# Substitutions in a minibinder against MaoC family dehydratase

Target, MaoC family dehydratase: MKTPRFDAVHVGDLLPGLVAGPITRHTLGVYAGASGDYNPLHIDADVARQAGMTDVIAHGMLSAAYLARVINRWVDQAALRHLGVRFVAITHLGDTVCCQAKVTGKFVQDEENRVELELTARNQAGQIKLTGSAVVALP

Starting minibinder: SDFPPFFFFSAAPGPGSELEIDQLSGNEAILRLRDLDDPDKPPMVFRVRYDPESGRVTRRRLNAP

The predicted pose of the binder on its target:
């Protein structure tokens, strides 16, 4: 079991990270089908170039889903209390998405042990794409 | 694909957006999508439900015009 007990977690701890990608057209096609987000900016390079981009771009929700996967590898979906994500920059075709989660708080609420997490997603050059926070329950 | 359940739907956020998901129960959440560049605009609000037996995620816009 990789879900720790509340007493074993400390502020400053890093969760096991996730490195996703590189993002390909296939990646985006699979995510479009899974999500139902068929915006042509993610599919049709001619449309993306007409909109001023060099090529198709990744869905913002794809990288949010990668951040959520870091959490879901640590705790069950049912233990998630809150997830907030700010979309800072576009993730481009060919990017690697490097996800990190760090423990920033511990508290008890509603007689439940809770941990606060700080989340970031960066590309291979260290550029921030998403920032966020989460609250999860621990045993 | 191996994505967490609440992310099998279209919400279409881009830079300058903020997404918040608050749990209602183990299988249900409220999802809010905000445009941070237009603070007078109300967020889009969805109720999201995951059915673990079927693996389906459904959503309903709660504040549609």
């Amino acid at each position: 079991m990789k879900t720790p007990r509340f007493d074993a977690v400390h502020v400053g701890d890093l969760l096991p990270g996730l490195v996703a990608g590189p993002i390909t057209r296939h990646t985006l096609g699979v995510y479009a089908g899974a999500s139902g987000d068929y915006n042509p900016l993610h599919i049709d390079a001619d449309v993306a170039r007409q909109a001023g981009m060099t090529d198709v771009i990744a869905h913002g929700m794809l990288s949010a889903a990668y951040l959520a996967r870091v959490i879901n590898r640590w705790v069950d979906q049912a233990a998630l209390r809150h997830l907030g994500v700010r979309f800072v920059a576009i993730t481009h075709l060919g990017d690697t998405v490097c996800c990190q989660a760090k423990v920033t708080g511990k508290f008890v609420q509603d007689e439940e042990n809770r941990v606060e997490l700080e989340l970031t997603a960066r590309n291979q050059a260290g550029q921030i794409k998403l920032t966020g926070s989460a609250v999860v329950a621990l045993p | 694909s191996d994505f967490p359940p609440f992310f099998f739907f279209s919400a279409a956020p881009g830079p300058g957006s903020e997404l918040e998901i608050d749990q209602l129960s183990g299988n249900e959440a409220i999802l809010r999508l905000r445009d941070l560049d237009d603070p007078d605009k109300p967020p889009m609000v969805f109720r999201v439900r995951y059915d673990p037996e079927s693996g389906r995620v459904t959503r309903r816009r709660l504040n549609a015009p």

Every structure and outcome here is a computed prediction, with no laboratory measurement behind it.

## Trial 1

Q: What happens when the binder has leucine in place of both Phe6 and Phe9, and isoleucine in place of Leu19?

A: The modelled interaction gets weaker than in the parent sequence (the best design so far), which stays unchanged. All three positions keep their partners, and Ile19 adds target Val85. However, binder Phe7 leaves target Met61 and Ala64, and binder Ser10 loses its backbone hydrogen bond to target Ser35, suggesting a loosened loop.

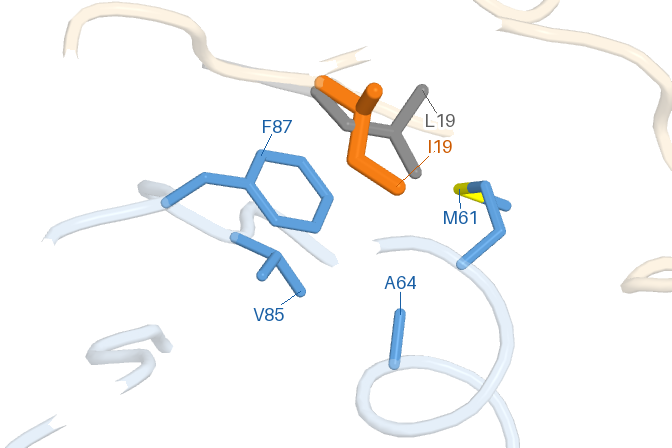
Isoleucine in place of Leu19 near target Met61, Val85 and Phe87, with the old side chain gray, the new one orange and target residues blue. Throughout, dashed lines are the polar contacts of just the one model drawn; the text counts only contacts that most of the models share.

## Trial 2

Q: What about leucine in place of Phe8 and histidine in place of Pro13?

A: The pair is predicted to be harmless, though no improvement. Binder Leu8 settles against target Ala34, while His13 gives up proline's nonpolar contact with target Met61 and Phe87. Gain and loss may cancel, and neither substitution is kept.

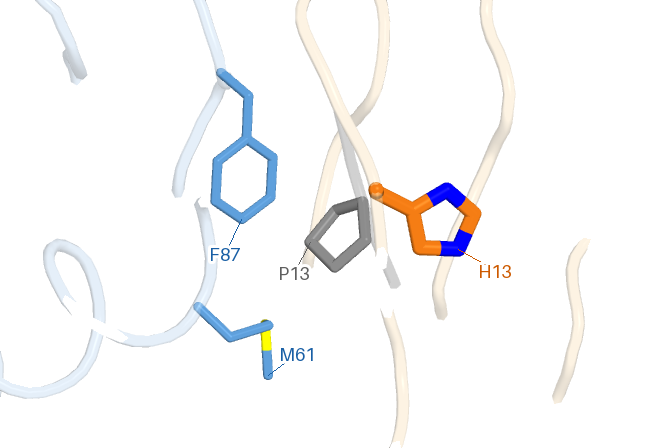
Histidine in place of Pro13, with target Met61 and Phe87.

## Trial 3

Q: How does the binder fare with glutamine in place of Phe9 and serine in place of Glu20?

A: This is computed to be unfavorable. Gln9 trades target Met61 for Gly36, Asp37 and a backbone hydrogen bond to Ser35. The short Ser20 hardly reaches target His82, and binder Phe3 slips off target Tyr31 and Arg69. Either substitution could be responsible.

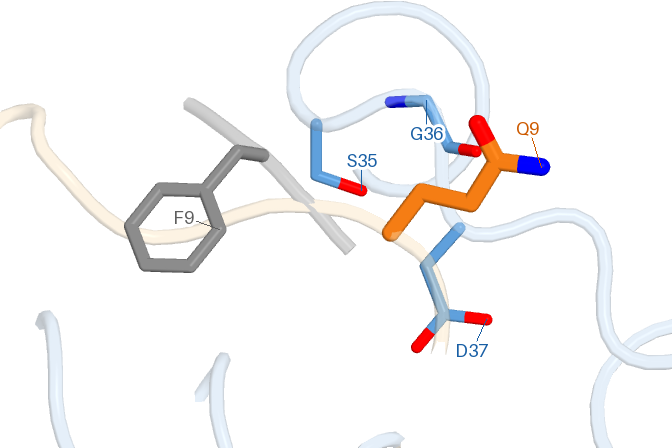
Glutamine in place of Phe9 near target Ser35, Gly36 and Asp37, with the old binder overlaid on the new pose.

## Trial 4

Q: What follows from glutamine in place of Phe3 and isoleucine in place of Phe8?

A: Together they are predicted to be harmful. The binder's Phe3 ring lies against target Tyr31, Leu62, Ala65, Tyr66 and Arg69, whereas polar Gln3 retains only Tyr31 and Ala65. Ile8 gains target Ala34, apparently too little to compensate.

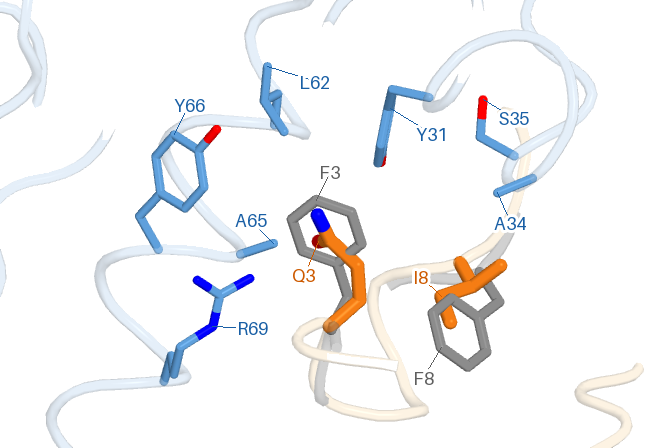
Glutamine in place of Phe3 and isoleucine in place of Phe8, with target Tyr31, Ala34, Leu62, Ala65 and Arg69.

## Trial 5

Q: What is the effect of proline in place of Ser10 and alanine in place of Gly26?

A: The modelled interaction stays about the same, so the parent sequence stands. Proline has no backbone NH to donate, and binder position 10 loses its hydrogen bond to target Ser35. The new Ala26 methyl meets target Ala78, perhaps offsetting that.

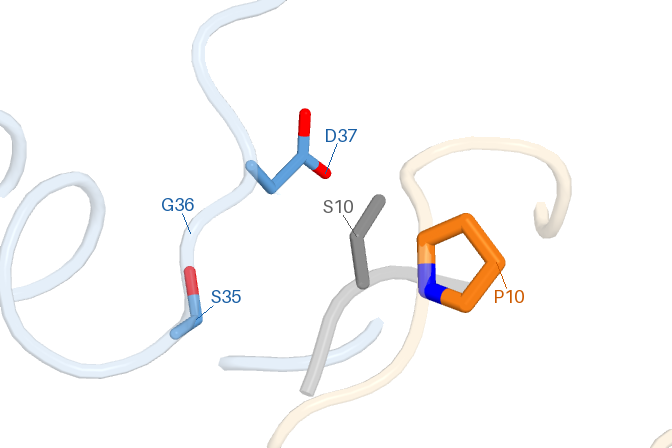
Proline in place of Ser10, beside target Ser35, Gly36 and Asp37.

## Trial 6

Q: What if the binder has aspartate in place of both Ser1 and Glu20, and valine in place of Phe3?

A: The set is predicted to be damaging. Asp1 finds no steady partner, and Asp20 gains a hydrogen bond to target His82. The likelier cost is Val3, which reaches only Ala65 of the target surface that phenylalanine covers.

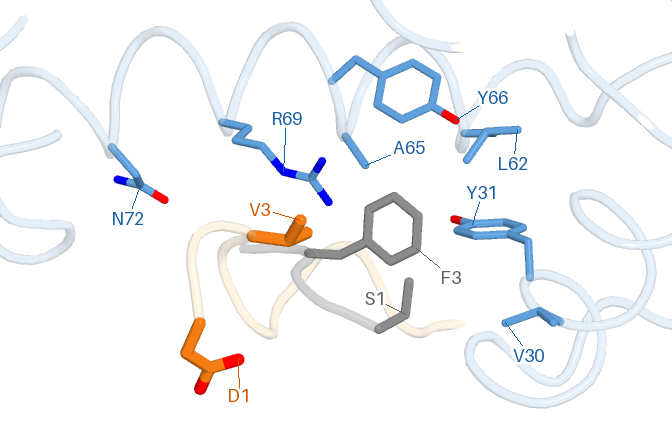
Valine in place of Phe3 and aspartate in place of Ser1, with target Tyr31, Leu62, Ala65 and Arg69.

## Trial 7

Q: What comes of leucine in place of Ala11 and aspartate in place of Ala12?

A: The modelled interaction gets stronger, and both enter the parent sequence. Binder Leu11 only brushes the target. Asp12 reaches further than alanine and hydrogen-bonds to target Asn39 and His42. Those bonds plausibly outweigh repulsion from nearby target Asp37, though neither substitution is tested alone.

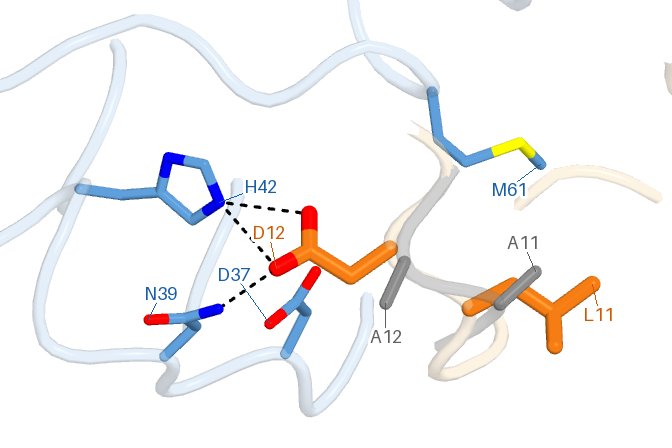
Aspartate in place of Ala12 and leucine in place of Ala11, with target Asp37, Asn39, His42 and Met61.

## Trial 8

Q: What does serine in place of Phe9 do?

A: It is predicted to be advantageous and is carried forward. By now Phe9 only grazes target Ser35 and Met61, and serine makes little contact either. Binder Pro4 shifts from target Ala68 and Arg69 to Tyr31, Ala34 and Ser35. Shedding an underused ring may let the loop rearrange, but local contacts do not explain the gain.

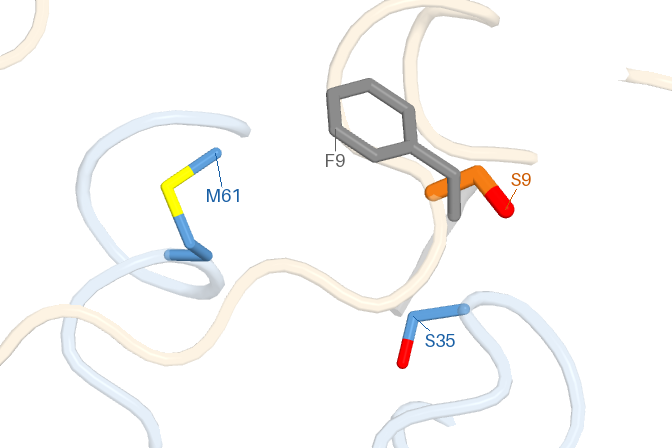
Serine in place of Phe9, with target Ser35 and Met61.

## Trial 9

Q: What happens with alanine in place of Phe7, leucine in place of Phe8 and isoleucine in place of Val45?

A: The combination is computed to be favorable and becomes the parent sequence. Binder Phe8, which has come to occupy the target's hydrophobic patch of Met61, Ala64, Ala65, Ala68 and Leu83, gives way to a leucine resting on target Ala34. Binder Phe6 takes over most of that patch. Ala7 drops phenylalanine's contact with target Leu80 and makes a backbone hydrogen bond to Tyr31, while Ile45 has no steady target contact. The loop may seat better with fewer competing rings.

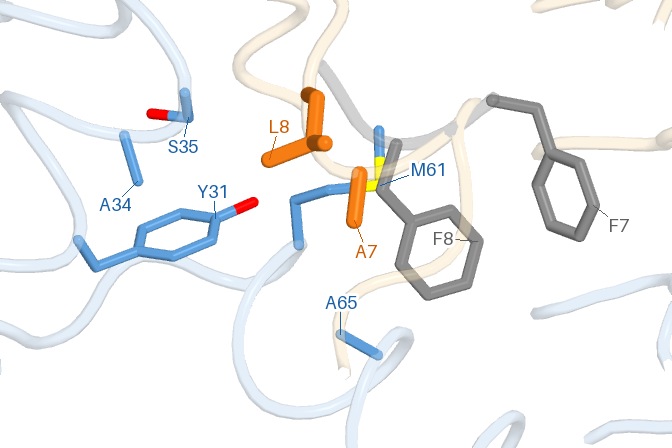
Leucine in place of Phe8 and alanine in place of Phe7 near target Tyr31, Ala34 and Met61, with the old binder overlaid on the new pose.

## Trial 10

Q: What about a binder with glycine in place of Pro4, arginine in place of Asp37 and alanine in place of Glu53?

A: These are predicted to be harmful. Binder positions 37 and 53 have no steady target contact before or after. Flexible Gly4 loses proline's hold on target Ala65 and Ala68, and binder Phe6 leaves target Met61 and Ala64, so proline probably helps position the loop.

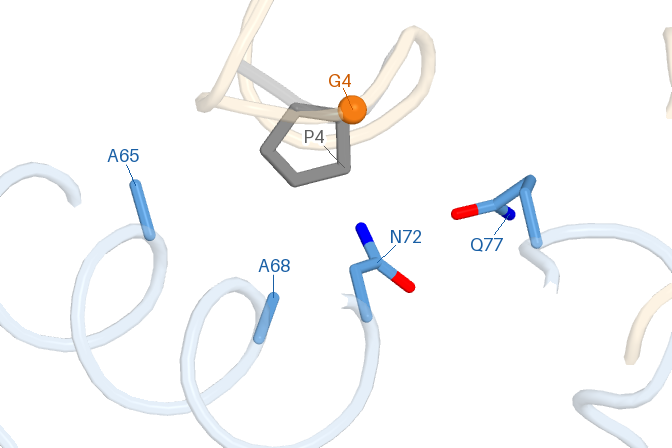
Glycine in place of Pro4, with target Ala65 and Ala68.

## Trial 11

Q: How do tyrosine in place of Phe3 and alanine in place of Gly26 fare?

A: They are predicted to be tolerated, without displacing the parent sequence. Binder Tyr3 preserves the ring's contacts with target Tyr31, Leu62 and Ala65 and adds Ala34, while Ala26 rests on target Ala78. Extra contact need not bring a gain.

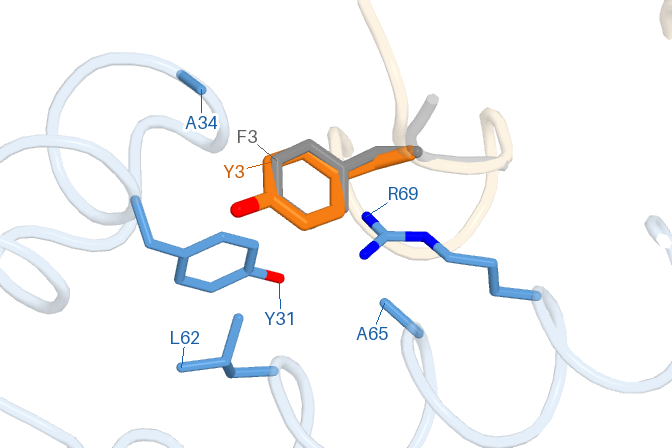
Tyrosine in place of Phe3, with target Tyr31, Ala34, Leu62 and Ala65.

## Trial 12

Q: What does phenylalanine in place of Ala7 do?

A: The modelled interaction gets weaker. Binder Phe7 keeps the backbone hydrogen bond to target Tyr31 and covers target Met61, Ala64, Ala65, Ala68 and Leu83, but binder Phe6 loses most of that patch. The rings appear to compete, which supports keeping position 7 small.

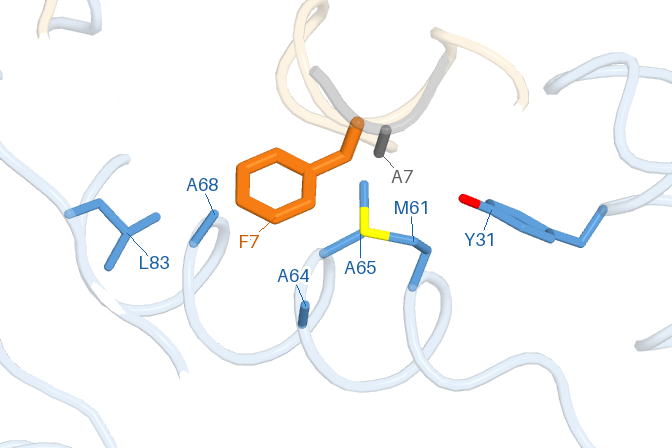
Phenylalanine in place of Ala7, with target Tyr31, Met61, Ala64, Ala68 and Leu83.

## Trial 13

Q: And valine in place of Ser9?

A: This is computed to be unfavorable. Either side chain only skims target Ser35, yet with valine binder Pro4 leaves target Ala65, and Phe6 leaves target Met61 and Ala64. The effect seems indirect, with a small polar residue suiting the loop better than a hydrophobic one.

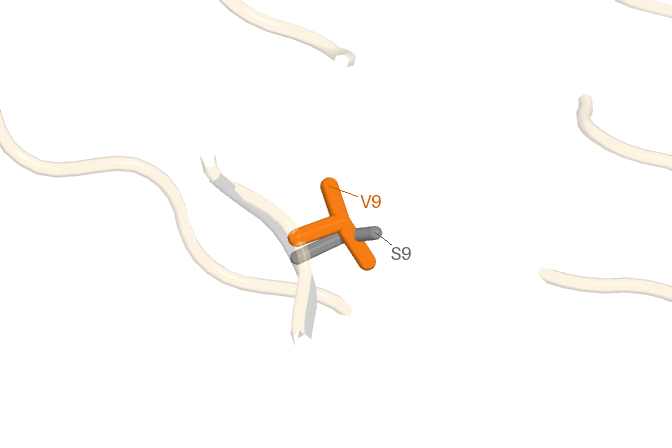
Valine in place of Ser9, with no target residue near enough to draw.

## Trial 14

Q: What results from tyrosine in place of Leu8, valine in place of Ser9 and histidine in place of Pro13?

A: The trio is predicted to be severely damaging. Binder Tyr8 stays on target Ala34, and His13 even adds hydrogen bonds to the backbone of target Gly60 and Met61. As with Val9 alone, binder Pro4 and Phe6 lose contacts, but the contacts do not explain the larger drop.

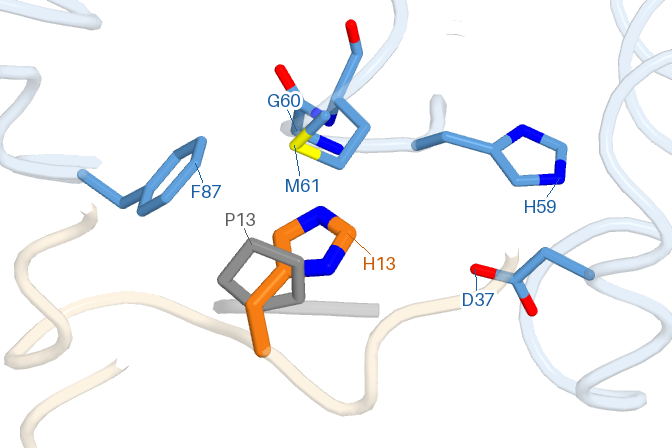
Histidine in place of Pro13, with target Gly60, Met61 and Phe87.

## Trial 15

Q: What does tyrosine in place of Phe3 do by itself?

A: It is predicted to be harmless, with no gain to carry forward. The binder's ring again meets target Tyr31, Leu62 and Ala65, plus Ala34. This surface seems indifferent to the added hydroxyl.

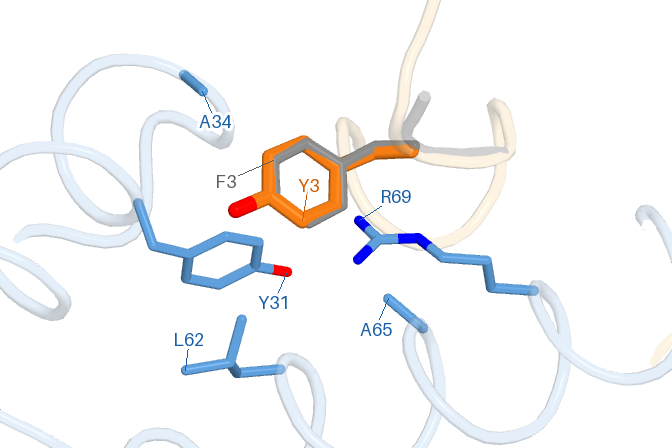
Tyrosine in place of Phe3, beside target Tyr31, Ala34, Leu62 and Ala65.

## Trial 16

Q: What if the binder has glutamate in place of each of Pro4, Pro15 and Leu19?

A: The modelled interaction gets far weaker, and the binder can no longer be placed reliably. In the parent sequence, Pro4 touches target Ala65 and Ala68, Pro15 touches target Val88, Ala89 and Ile90, and Leu19 touches target Met61 and Phe87. Burying charges against these nonpolar surfaces is probably costly, though no single substitution can be blamed.

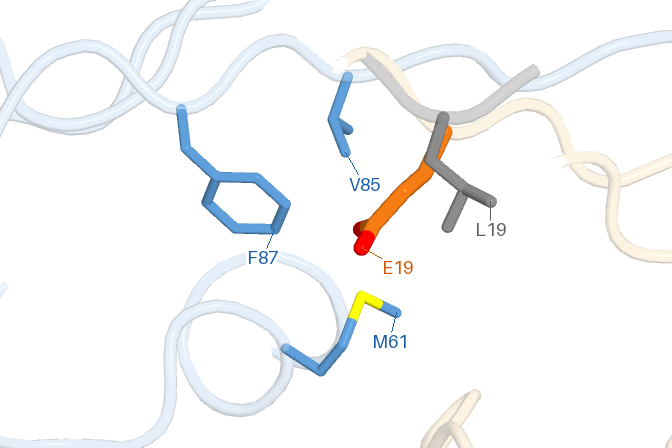
Glutamate in place of Leu19, with target Met61, Val85 and Phe87.

## Trial 17

Q: How about tyrosine in place of Phe3 with aspartate in place of Glu20?

A: The modelled interaction is essentially unchanged, and so is the parent sequence. Binder Tyr3 has the same partners as phenylalanine, and either acid at position 20 hydrogen-bonds to target His82. This hints that Asp20 is not the problem in trial 6.

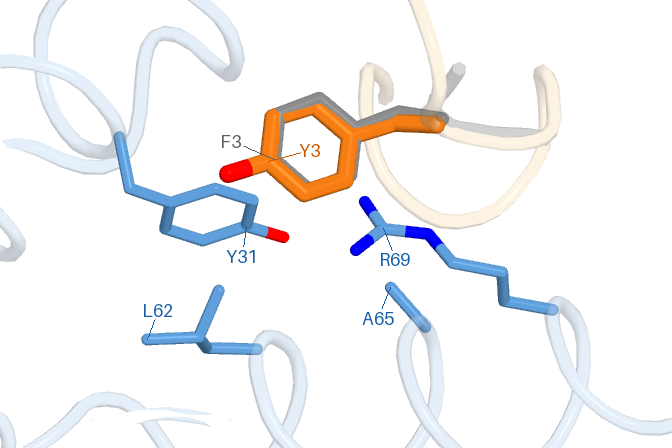
Tyrosine in place of Phe3, near target Tyr31, Leu62 and Ala65.

## Trial 18

Q: What follows from alanine in place of Phe3, valine in place of Phe6 and serine in place of Leu8?

A: The set is computed to be unfavorable. Binder Ala3 and Ser8 lose steady contact, and Val6 abandons the target's Met61 patch for Tyr38. Backbone hydrogen bonds to target Tyr31 and Ser35 also disappear, suggesting that the larger hydrophobic side chains together anchor the loop.

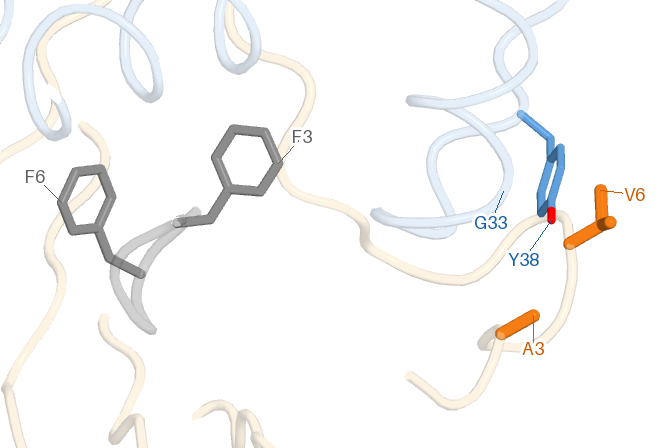
Valine in place of Phe6 and alanine in place of Phe3 near target Gly33 and Tyr38, with the old binder overlaid on the new pose.

## Trial 19

Q: What is the effect of threonine in place of Glu18 and phenylalanine in place of Leu19?

A: The pair is predicted to be harmful. Neutral Thr18 touches target Arg86 but forfeits glutamate's salt bridge. Phe19 reaches further, to target Ala64 and Leu83, while binder Glu20 and Gln23 lose hydrogen bonds to target His82 and Gln77. The lost charge, the added bulk or both could be responsible.

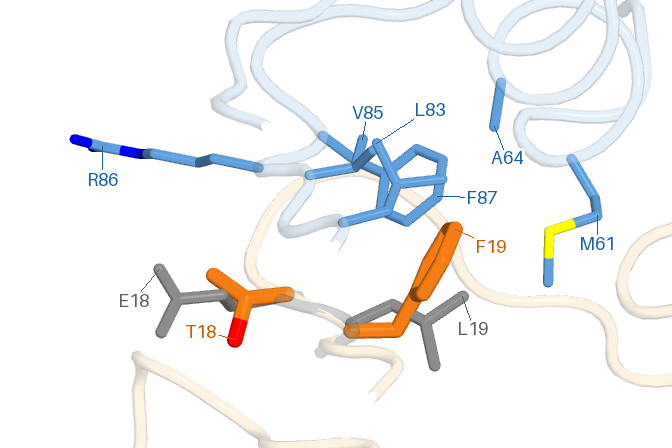
Phenylalanine in place of Leu19 and threonine in place of Glu18, with target Met61, Leu83, Arg86 and Phe87.

## What the target wants

The best design comes from trial 9 and carries Ala7, Leu8, Ser9, Leu11, Asp12 and Ile45. Its modelled interaction is far stronger than that of the starting binder.

Final sequence: SDFPPFALSSLDPGPGSELEIDQLSGNEAILRLRDLDDPDKPPMIFRVRYDPESGRVTRRRLNAP

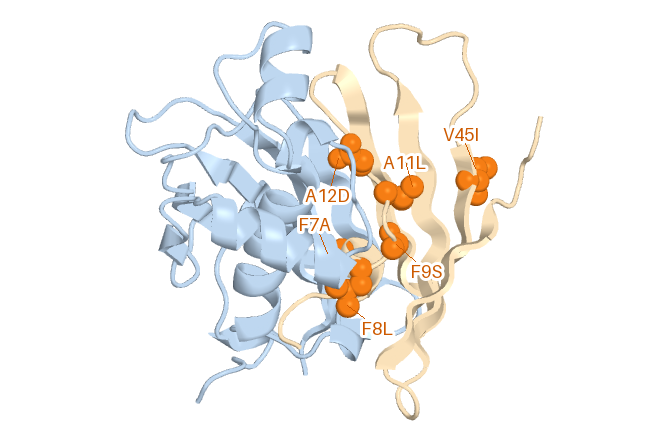
The whole final complex, with the target pale blue, the binder pale orange and side chains that differ from the start as orange spheres.

In the binder's N-terminal loop, the predictions favor phenylalanine or tyrosine at position 3 against target Tyr31, Leu62 and Ala65, followed by proline at 4. They favor a single ring, Phe6, on the target's Met61, Ala64, Ala68 and Leu83 patch, with a small residue at 7, leucine at 8 and serine at 9. Binder Asp12 supplies hydrogen bonds to target Asn39 and His42, and Pro13 and Pro15 cover nonpolar surface.

Binder residues 16 to 23 pair backbone to backbone with the target strand running from Arg81 to Phe87. Here the favored design has Glu18 opposite target Arg86, Leu19 against target Met61 and Phe87, and an acid at 20 for target His82.

The predictions disfavor a competing ring at binder position 7 and valine or phenylalanine at 9. On the evidence of combined substitutions, they also argue against losing the ring at 3 or putting charges on the nonpolar contacts at 4, 15 and 19.